The target was a DUF3060 domain-containing protein from Duganella.

Target sequence: MLALRTIALAGILGLAAHGAMADDAVGEVIVDKDQIAIAGNGYVRTFPCDGRRVSINGTQHNITLTGTCASLEMNGAENKVTLALAPKAVMVVAGIQQTVNWRSTGEPQQRISGVGHKIQRN

Starting minibinder sequence: SSIFNELLNALEKQVDNSDPDNPKALFRTLRVFAKDILKIAAKKGVDPEVIEQIKEKLEEISEKVVEKFQ

A model of the two together, with the target as the first chain:
């Protein structure tokens, strides 16, 4: 009796919380074996990276990637990404006022262009 | 000047490569880029003639966006 009620309440709250985050994003999200690709405006998402390549294009995305990513390419404005990069990864950031909070056990190559970026290693 | 050309070219590429079935995403992208480009130009104190050139290019890109979804 108690266990059944607890499971049902936890499931409802979990689903509602994700629905309550309902970003009004528009665009496209592709997640397959080799890549995570996000394009458009306003996606707020969390993905397990699982060694994938990450591509973020457009504006005002806020993306958190758990685990380790093989690479990062960001083109746009006002995007925010939090991730871990493989030791030999390449990180490309091009555009306007983008934020990257990153960590790595190695020294990824950085290719930064544009204006107003905040690239912070944690 | 070359930094603004780079930023305007980046925006134009976003427009050219956009999904024609998703006009809302493209209009939002245009708005954010235009705001940020003009804000940076104002902060750098560029001449009014440069600001007008930036605005003219932004209008050209905006017309391309409108035509893409007619």
């Amino acid at each position: 009796m108690l266990a059944l009620r607890t499971i049902a309440l936890a499931g409802i709250l979990g689903l509602a919380a994700h629905g309550a985050m309902a970003d009004d994003a528009v665009g496209e999200v592709i997640v397959d074996k080799d890549q995570i690709a996000i394009a458009g405006n306003g996606y707020v998402r969390t993905f397990p990276c699982d060694g994938r390549r990450v591509s973020i294009n457009g504006t005002q995305h806020n993306i958190t990637l758990t685990g380790t990513c093989a690479s990062l390419e960001m083109n746009g404005a006002e995007n925010k990404v939090t991730l871990a990069l493989a030791p030999k990864a390449v990180m490309v950031v091009a555009g306007i006022q983008q934020t990257v909070n990153w960590r790595s056990t190695g020294e990824p190559q950085q290719r930064i262009s544009g204006v107003g970026h905040k690239i912070q290693r944690n | 000047s070359s930094i603004f050309n780079e930023l305007l070219n980046a925006l134009e590429k976003q427009v050219d490569n956009s999904d024609p079935d998703n006009p809302k995403a493209l209009f939002r992208t245009l708005r954010v880029f235009a705001k940020d480009i003009l804000k940076i130009a104002a902060k750098k104190g560029v001449d009014p003639e440069v600001i007008e050139q930036i605005k003219e290019k932004l209008e050209e890109i905006s017309e391309k966006v409108v035509e893409k979804f007619q």

Every structure and binding outcome described here was predicted by computation, not measured.

## Mutant 1: F33H

In the binder's second helix, F33 lay against target T59, G76, A77 and I96. According to the model, F33H likely diminished binding sharply. No reliable bound structure emerged. Histidine is smaller and more polar than phenylalanine and probably suited this largely nonpolar patch poorly.

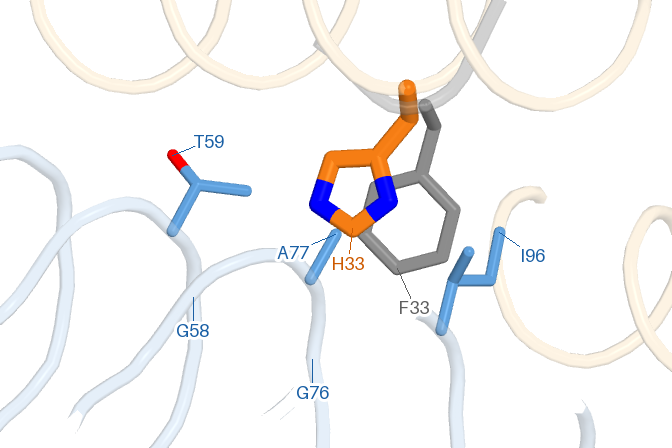
F33H overlaid on the earlier pose near target T59, G76, A77 and I96, with the old side chain gray, the new one orange and target residues blue. The close-ups each come from a single predicted structure, whose polar contacts are dashed; the description keeps to bonds found in a majority of the models.

## Mutant 2: R28K, V32R, D36L

On the same helix, R28 formed a salt bridge with target D24, hydrogen-bonded to its backbone and to N41, and rested on V26. Binder V32 touched target T59, Q60 and E78, while binder D36 met I96 and the like-charged E78. Built from the starting design, this mutant was predicted to be much the weaker binder. The model could not place it with confidence. Lysine keeps arginine's charge but offers fewer hydrogen bonds, a possible cause among these edits.

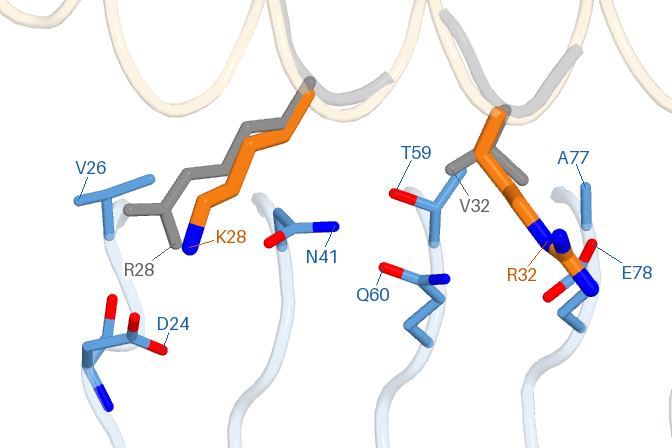
R28K and V32R overlaid on the earlier pose near target D24, N41, Q60 and E78.

## Mutant 3: N22F, F33W

Binder loop residue N22 grazed target G27, and F33 covered the target patch around G76. Given N22F and F33W, the model expected greatly diminished binding. The pose was uncertain. Tryptophan may have been too bulky, although the loop edit could also have contributed.

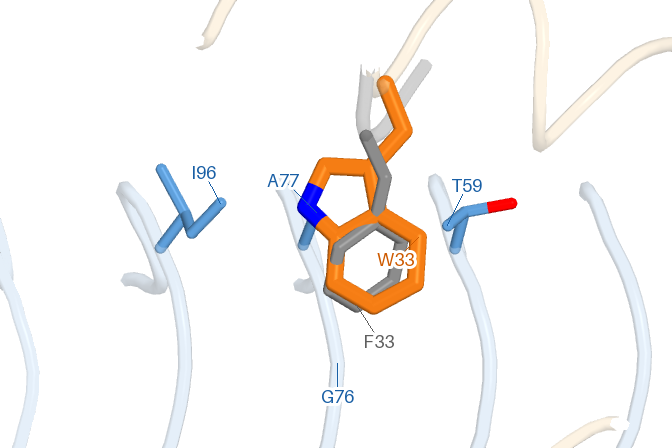
F33W overlaid on the earlier pose near target T59, G76, A77 and I96.

## Mutant 4: D36L, D47S

Binder D36 sat against target E78 and I96, whereas D47, in a loop, had no lasting target contact. Modeled together, D36L and D47S appeared to impair binding. L36 touched the same residues without the charge repulsion, but binder K35 lost its salt bridge to target E78. That loss may have outweighed the relief.

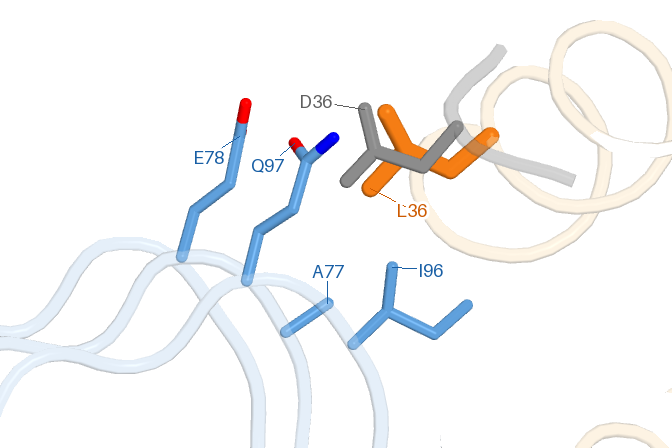
D36L beside target A77, E78, I96 and Q97.

## Mutant 5: N22S, K24V, D36N

Binder N22 brushed target G27, binder K24 leaned on target V26, and binder D36 faced target E78 and I96. For this mutant, predicted affinity went down. S22 made no stable contact, V24 still met V26, and N36 hydrogen-bonded to E78 while retaining I96. These modest changes did not clearly explain the decline.

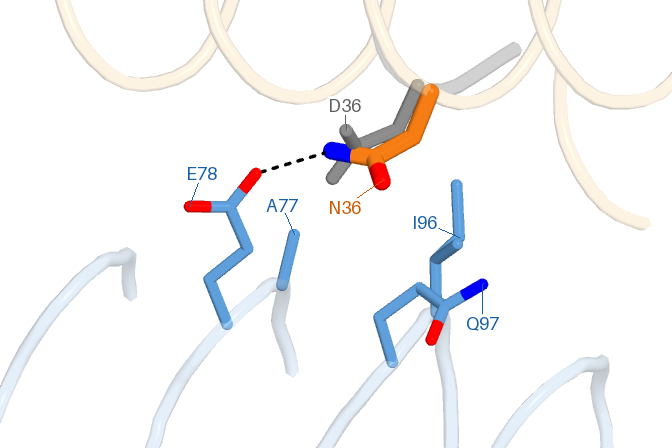
D36N beside target A77, E78, I96 and Q97.

## Mutant 6: A25V, R28K

In the second helix, A25 nestled against target V26 and G40, close to the bonds R28 made with target D24 and N41. The model indicated that A25V with R28K likely weakened binding greatly. It found no convincing pose. Valine may have crowded a spot sized for alanine, or lysine may have disrupted arginine's network.

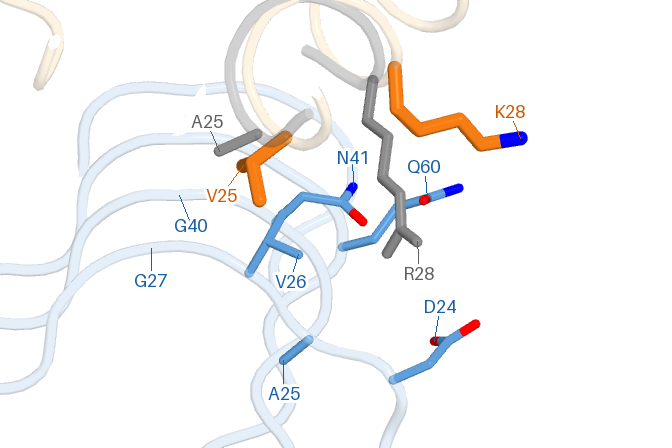
A25V and R28K overlaid on the earlier pose near target D24, V26, G40 and N41.

## Mutant 7: A10V, N22H

A10, in the binder's first helix, had no regular partner on the target, and N22 only skimmed target G27. Against the starting design, this mutant was the stronger predicted binder. V10 lightly reached target G76, A94 and G95, while H22 rested on G27 and hydrogen-bonded to its backbone. Binder Q14 also gained a bond to the target G58 backbone. The larger side chains plausibly closed gaps, and both edits were carried into the current lead.

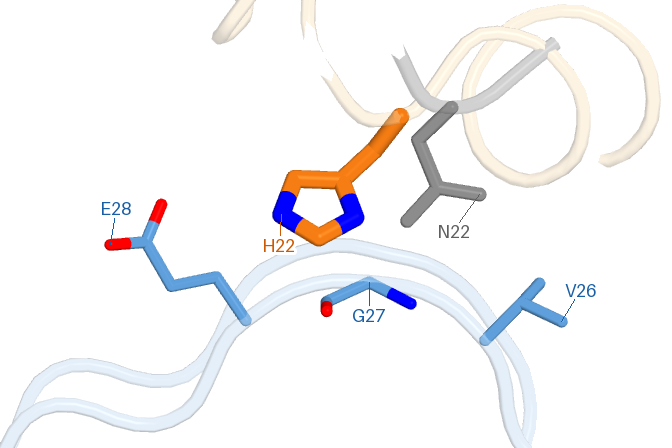
N22H beside target V26, G27 and E28.

## Mutant 8: K13N

K13, in the first helix, had no sustained contact with the target. With K13N, the model expected improved binding. N13 made no such contact either, so the interface offered no explanation. The edit joined the current lead.

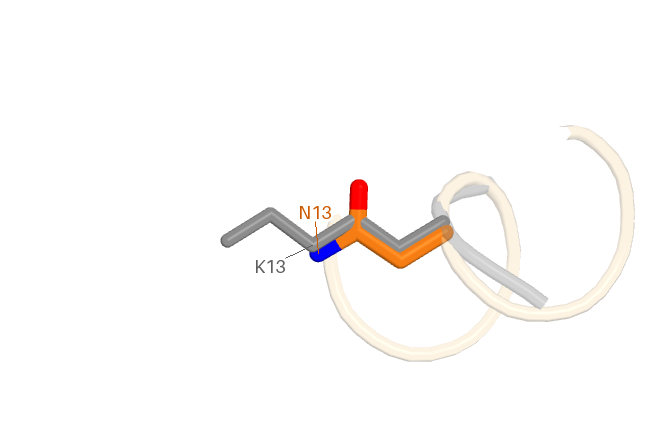
K13N, with the old binder overlaid on the new pose and no target residue close enough to draw.

## Mutant 9: K24E, R28L, D36Q

Binder K24 touched target V26, R28 bonded to target D24 and N41, and D36 adjoined target E78 and I96. In the model, these edits appeared to impair binding severely. E24 scarcely reached V26, and L28 kept only a nonbonding contact with N41. Q36 hydrogen-bonded to target E78 and Q97, but this probably could not replace arginine's lost salt bridge and hydrogen bonds.

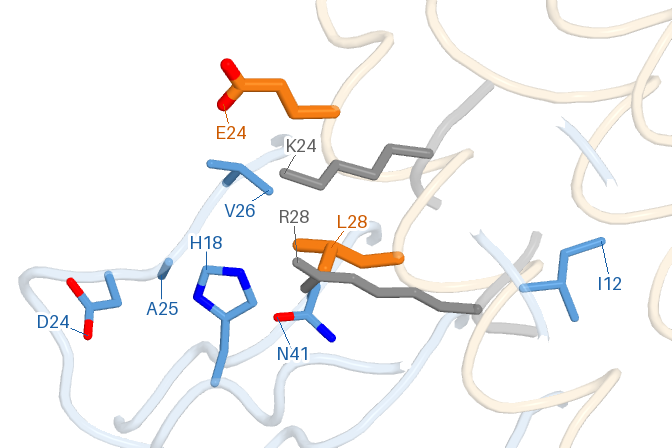
R28L and K24E near target D24, V26 and N41.

## Mutant 10: K24M, R28Y, T29S

Binder K24 and R28 both rested on target V26, with R28 also bonding to D24 and N41, and binder T29 lay on target T59. Predicted affinity fell steeply for this mutant. M24 and Y28 still met V26, and Y28 touched N41, but arginine's polar bonds were gone. S29 only brushed target G40, G58 and T59, and binder Q14 lost its bond to G58. Bulk at position 28 apparently could not substitute for arginine's chemistry.

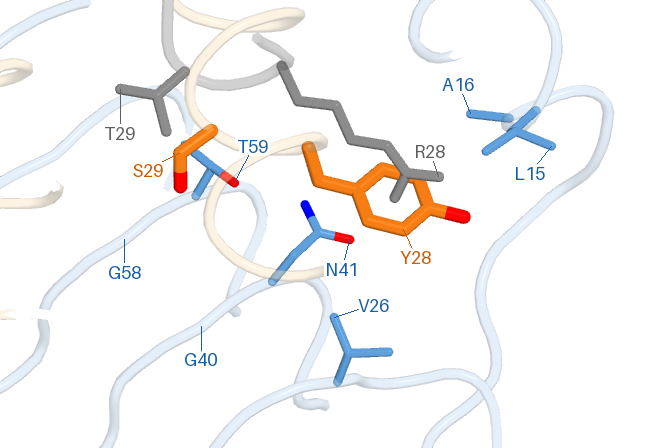
R28Y and T29S near target V26, G40, N41, G58 and T59.

## Mutant 11: I40T

Late in the second helix, I40 sat against target V115. Judging by the model, I40T likely diminished binding greatly. No dependable complex was obtained. Threonine is shorter and carries a hydroxyl group, so it probably gave up a valuable hydrophobic contact.

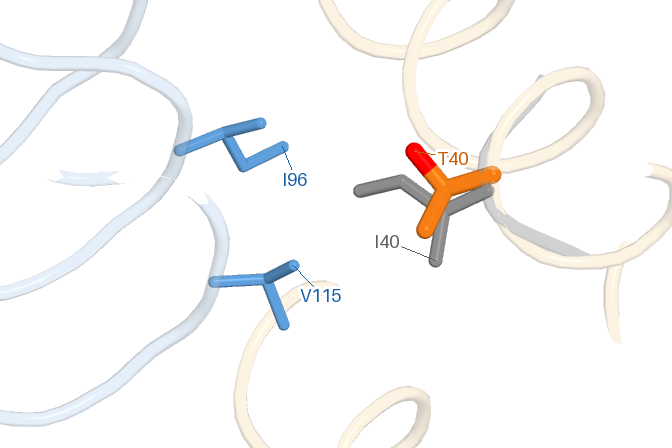
I40T overlaid on the earlier pose near target I96 and V115.

## Mutant 12: V10T, Q14S

In the current lead, V10 touched target N75, and Q14 hydrogen-bonded to the backbones of target G58 and N75. The mutant built with V10T and Q14S was predicted to be far weaker. Neither new residue held a target contact. Binder E6 also lost its bond to target S113, and binder I37 its contact with I96. Serine was probably too short to reach the backbone, and threonine may have been too polar.

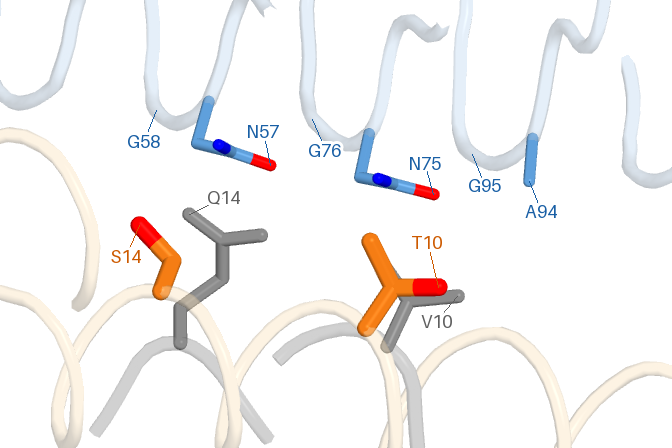
V10T and Q14S near target G58, N75, A94 and G95.

## Mutant 13: R28K, F33Y

Binder R28 engaged target D24, V26 and N41, while F33 covered target T59, G76, A77 and I96. Given these edits, the model expected much poorer binding. The mutant had no trustworthy placement. Both edits look conservative, but lysine lacks arginine's flat hydrogen-bonding group, and tyrosine adds a hydroxyl that may have found no room.

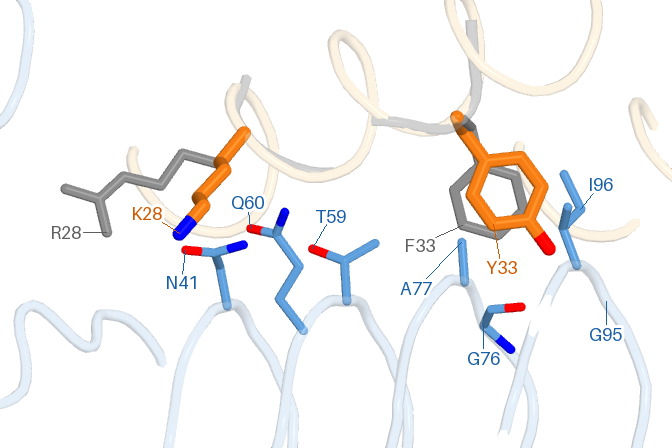
R28K and F33Y overlaid on the earlier pose near target N41, T59, G76 and I96.

## Mutant 14: H22Q, R28K, V32R

Binder H22 bonded to the target G27 backbone, R28 to target D24 and N41, and V32 touched target T59, Q60 and E78. When modeled, this combination appeared to harm binding severely. Its pose remained unresolved. R28K was again a suspect, though it was never tested alone.

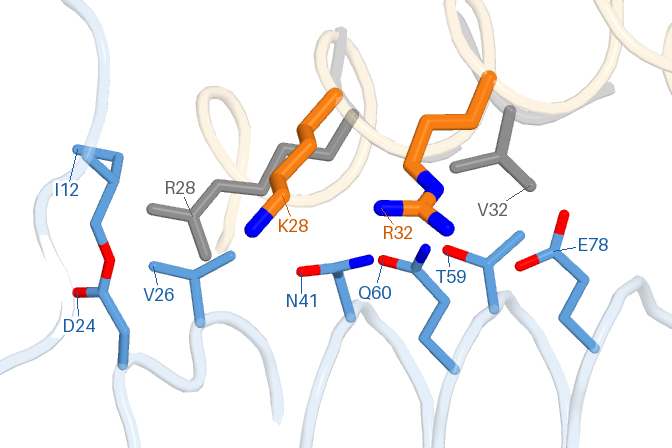
R28K and V32R overlaid on the earlier pose near target D24, N41, Q60 and E78.

## Mutant 15: F33Y, K35A

Binder F33 occupied the target patch around G76, and nearby K35 now only grazed target E78. Computed affinity dropped sharply with F33Y and K35A. The model settled on no clear pose. Since K35 had made so little contact, the tyrosine hydroxyl was the likelier cause.

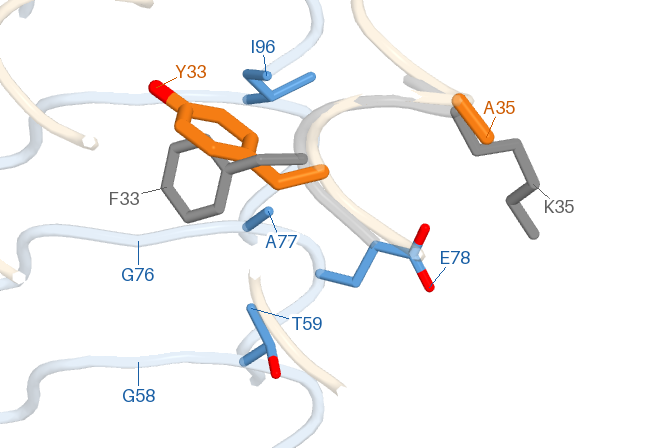
F33Y and K35A overlaid on the earlier pose near target T59, G76, E78 and I96.

## Mutant 16: T29I, F33M

Binder T29 and F33, a helical turn apart, shared target T59, with F33 extending to G76, A77 and I96. The model suggested that T29I with F33M likely enhanced binding. I29 spread across target G40, G58 and T59, while M33 retained T59 and G76. Binder V10 gained contact with target G95, and D36 no longer pressed against E78. Isoleucine plausibly added nonpolar coverage, and flexible methionine may have fitted where polar or larger rings had not. Both edits entered the current lead.

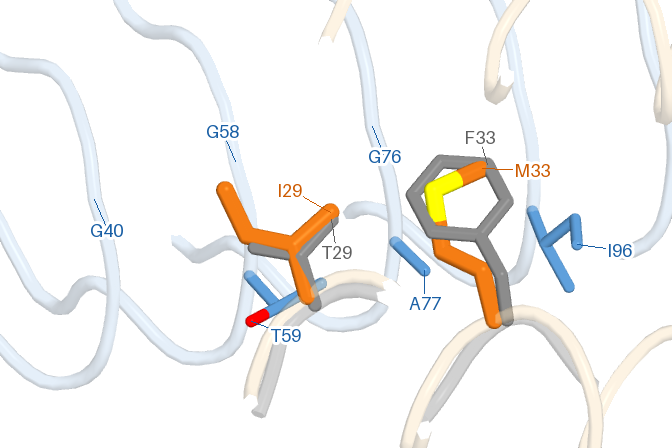
T29I and F33M near target G40, G58, T59 and G76.

## Mutant 17: L7F, H22S

In the first helix, L7 lay on target G95 and I96. Binder H22 touched target G27 and E28 and bonded to the G27 backbone. Relative to the current lead, this mutant was much the weaker predicted binder. No credible pose was found. Phenylalanine may have overfilled leucine's site, while serine probably lacked histidine's reach.

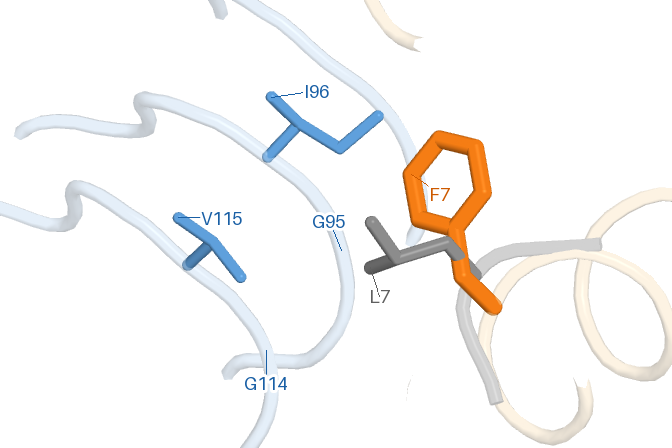
L7F overlaid on the earlier pose near target G95, I96, G114 and V115.

## Mutant 18: S18L, D36L, E59R

Binder S18, in a loop, and E59, in the third helix, had no persistent target contacts. D36 touched target I96 and remained near the like-charged E78. Given all three edits, the model expected better binding. L18 reached target E28 and A39, L36 lay against E78 and I96, and R59 stayed clear of the interface. Binder V32 and I37 lost their respective contacts with E78 and I96.

D36L had also been part of predicted declines, so the new L18 contact or the changed surroundings may have made the difference. All three edits were kept in the current lead.

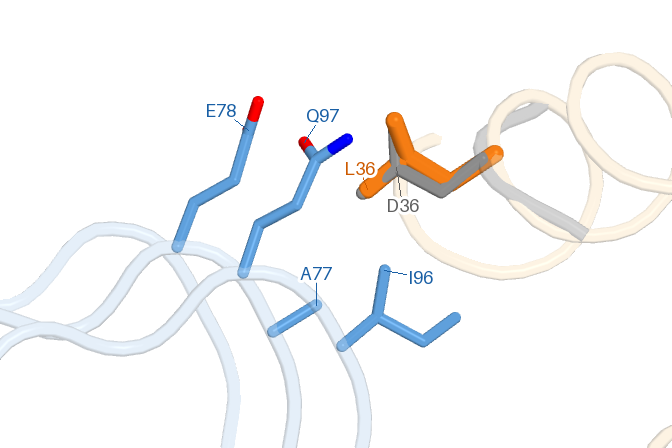
D36L beside target A77, E78, I96 and Q97.

## Mutant 19: D19P, V32R

Binder loop residue D19 skimmed target E28, and V32 touched target T59 and Q60. In the model, D19P with V32R appeared to leave binding essentially unaffected. P19 still only grazed E28. R32 kept T59 and exchanged Q60 for a salt bridge with target E78, perhaps an even trade. This tolerance of V32R cast further suspicion on R28K in the earlier mutants that combined them. The current lead was retained.

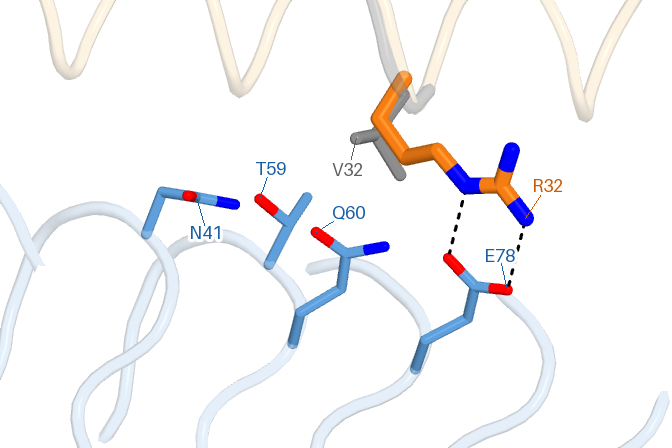
V32R beside target N41, T59, Q60 and E78.

## What the predictions favored

The best design was mutant 18, carrying A10V, K13N, S18L, N22H, T29I, F33M, D36L and E59R. It had a confidently modeled interface and was predicted to bind far better than the starting design.

Final sequence: SSIFNELLNVLENQVDNLDPDHPKALFRILRVMAKLILKIAAKKGVDPEVIEQIKEKLREISEKVVEKFQ

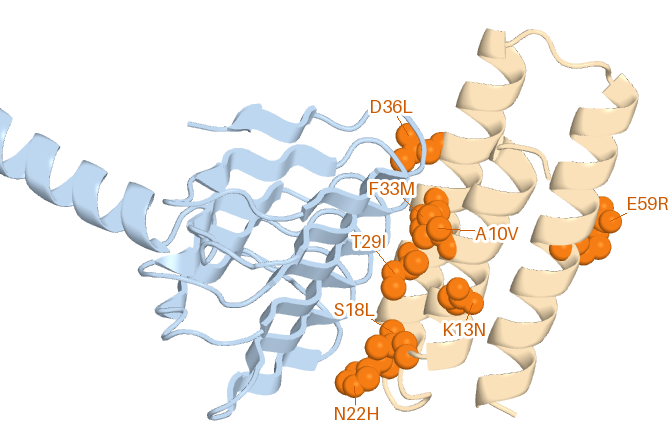
The final complex, with the target pale blue, the binder pale orange and side chains that differ from the start as orange spheres.

The predictions favored nonpolar side chains of moderate size along the binder's first two helices. I3, L7, L36 and I40 covered the target region around G95, I96 and V115, with V10 against N75, A94 and G95. A25 sat on target V26, while I29, V32 and M33 surrounded target T59. In the loop, L18 extended the interface to target E28 and A39.

The favored polar residues had the reach to form specific bonds: binder R28 to target D24 and N41, Q14 to the G58 backbone, H22 to the G27 backbone, and E6 to S113 and the G114 backbone.

Most edits were tested in groups, so individual blame remained uncertain. Still, the predictions argued against replacing binder R28, even with lysine, and against polar or larger rings at position 33. They also disfavored shortening Q14 or putting threonine at position 10 or 40. New bonds to target E78 never came with a predicted gain, whereas broader nonpolar coverage with the arginine network intact did.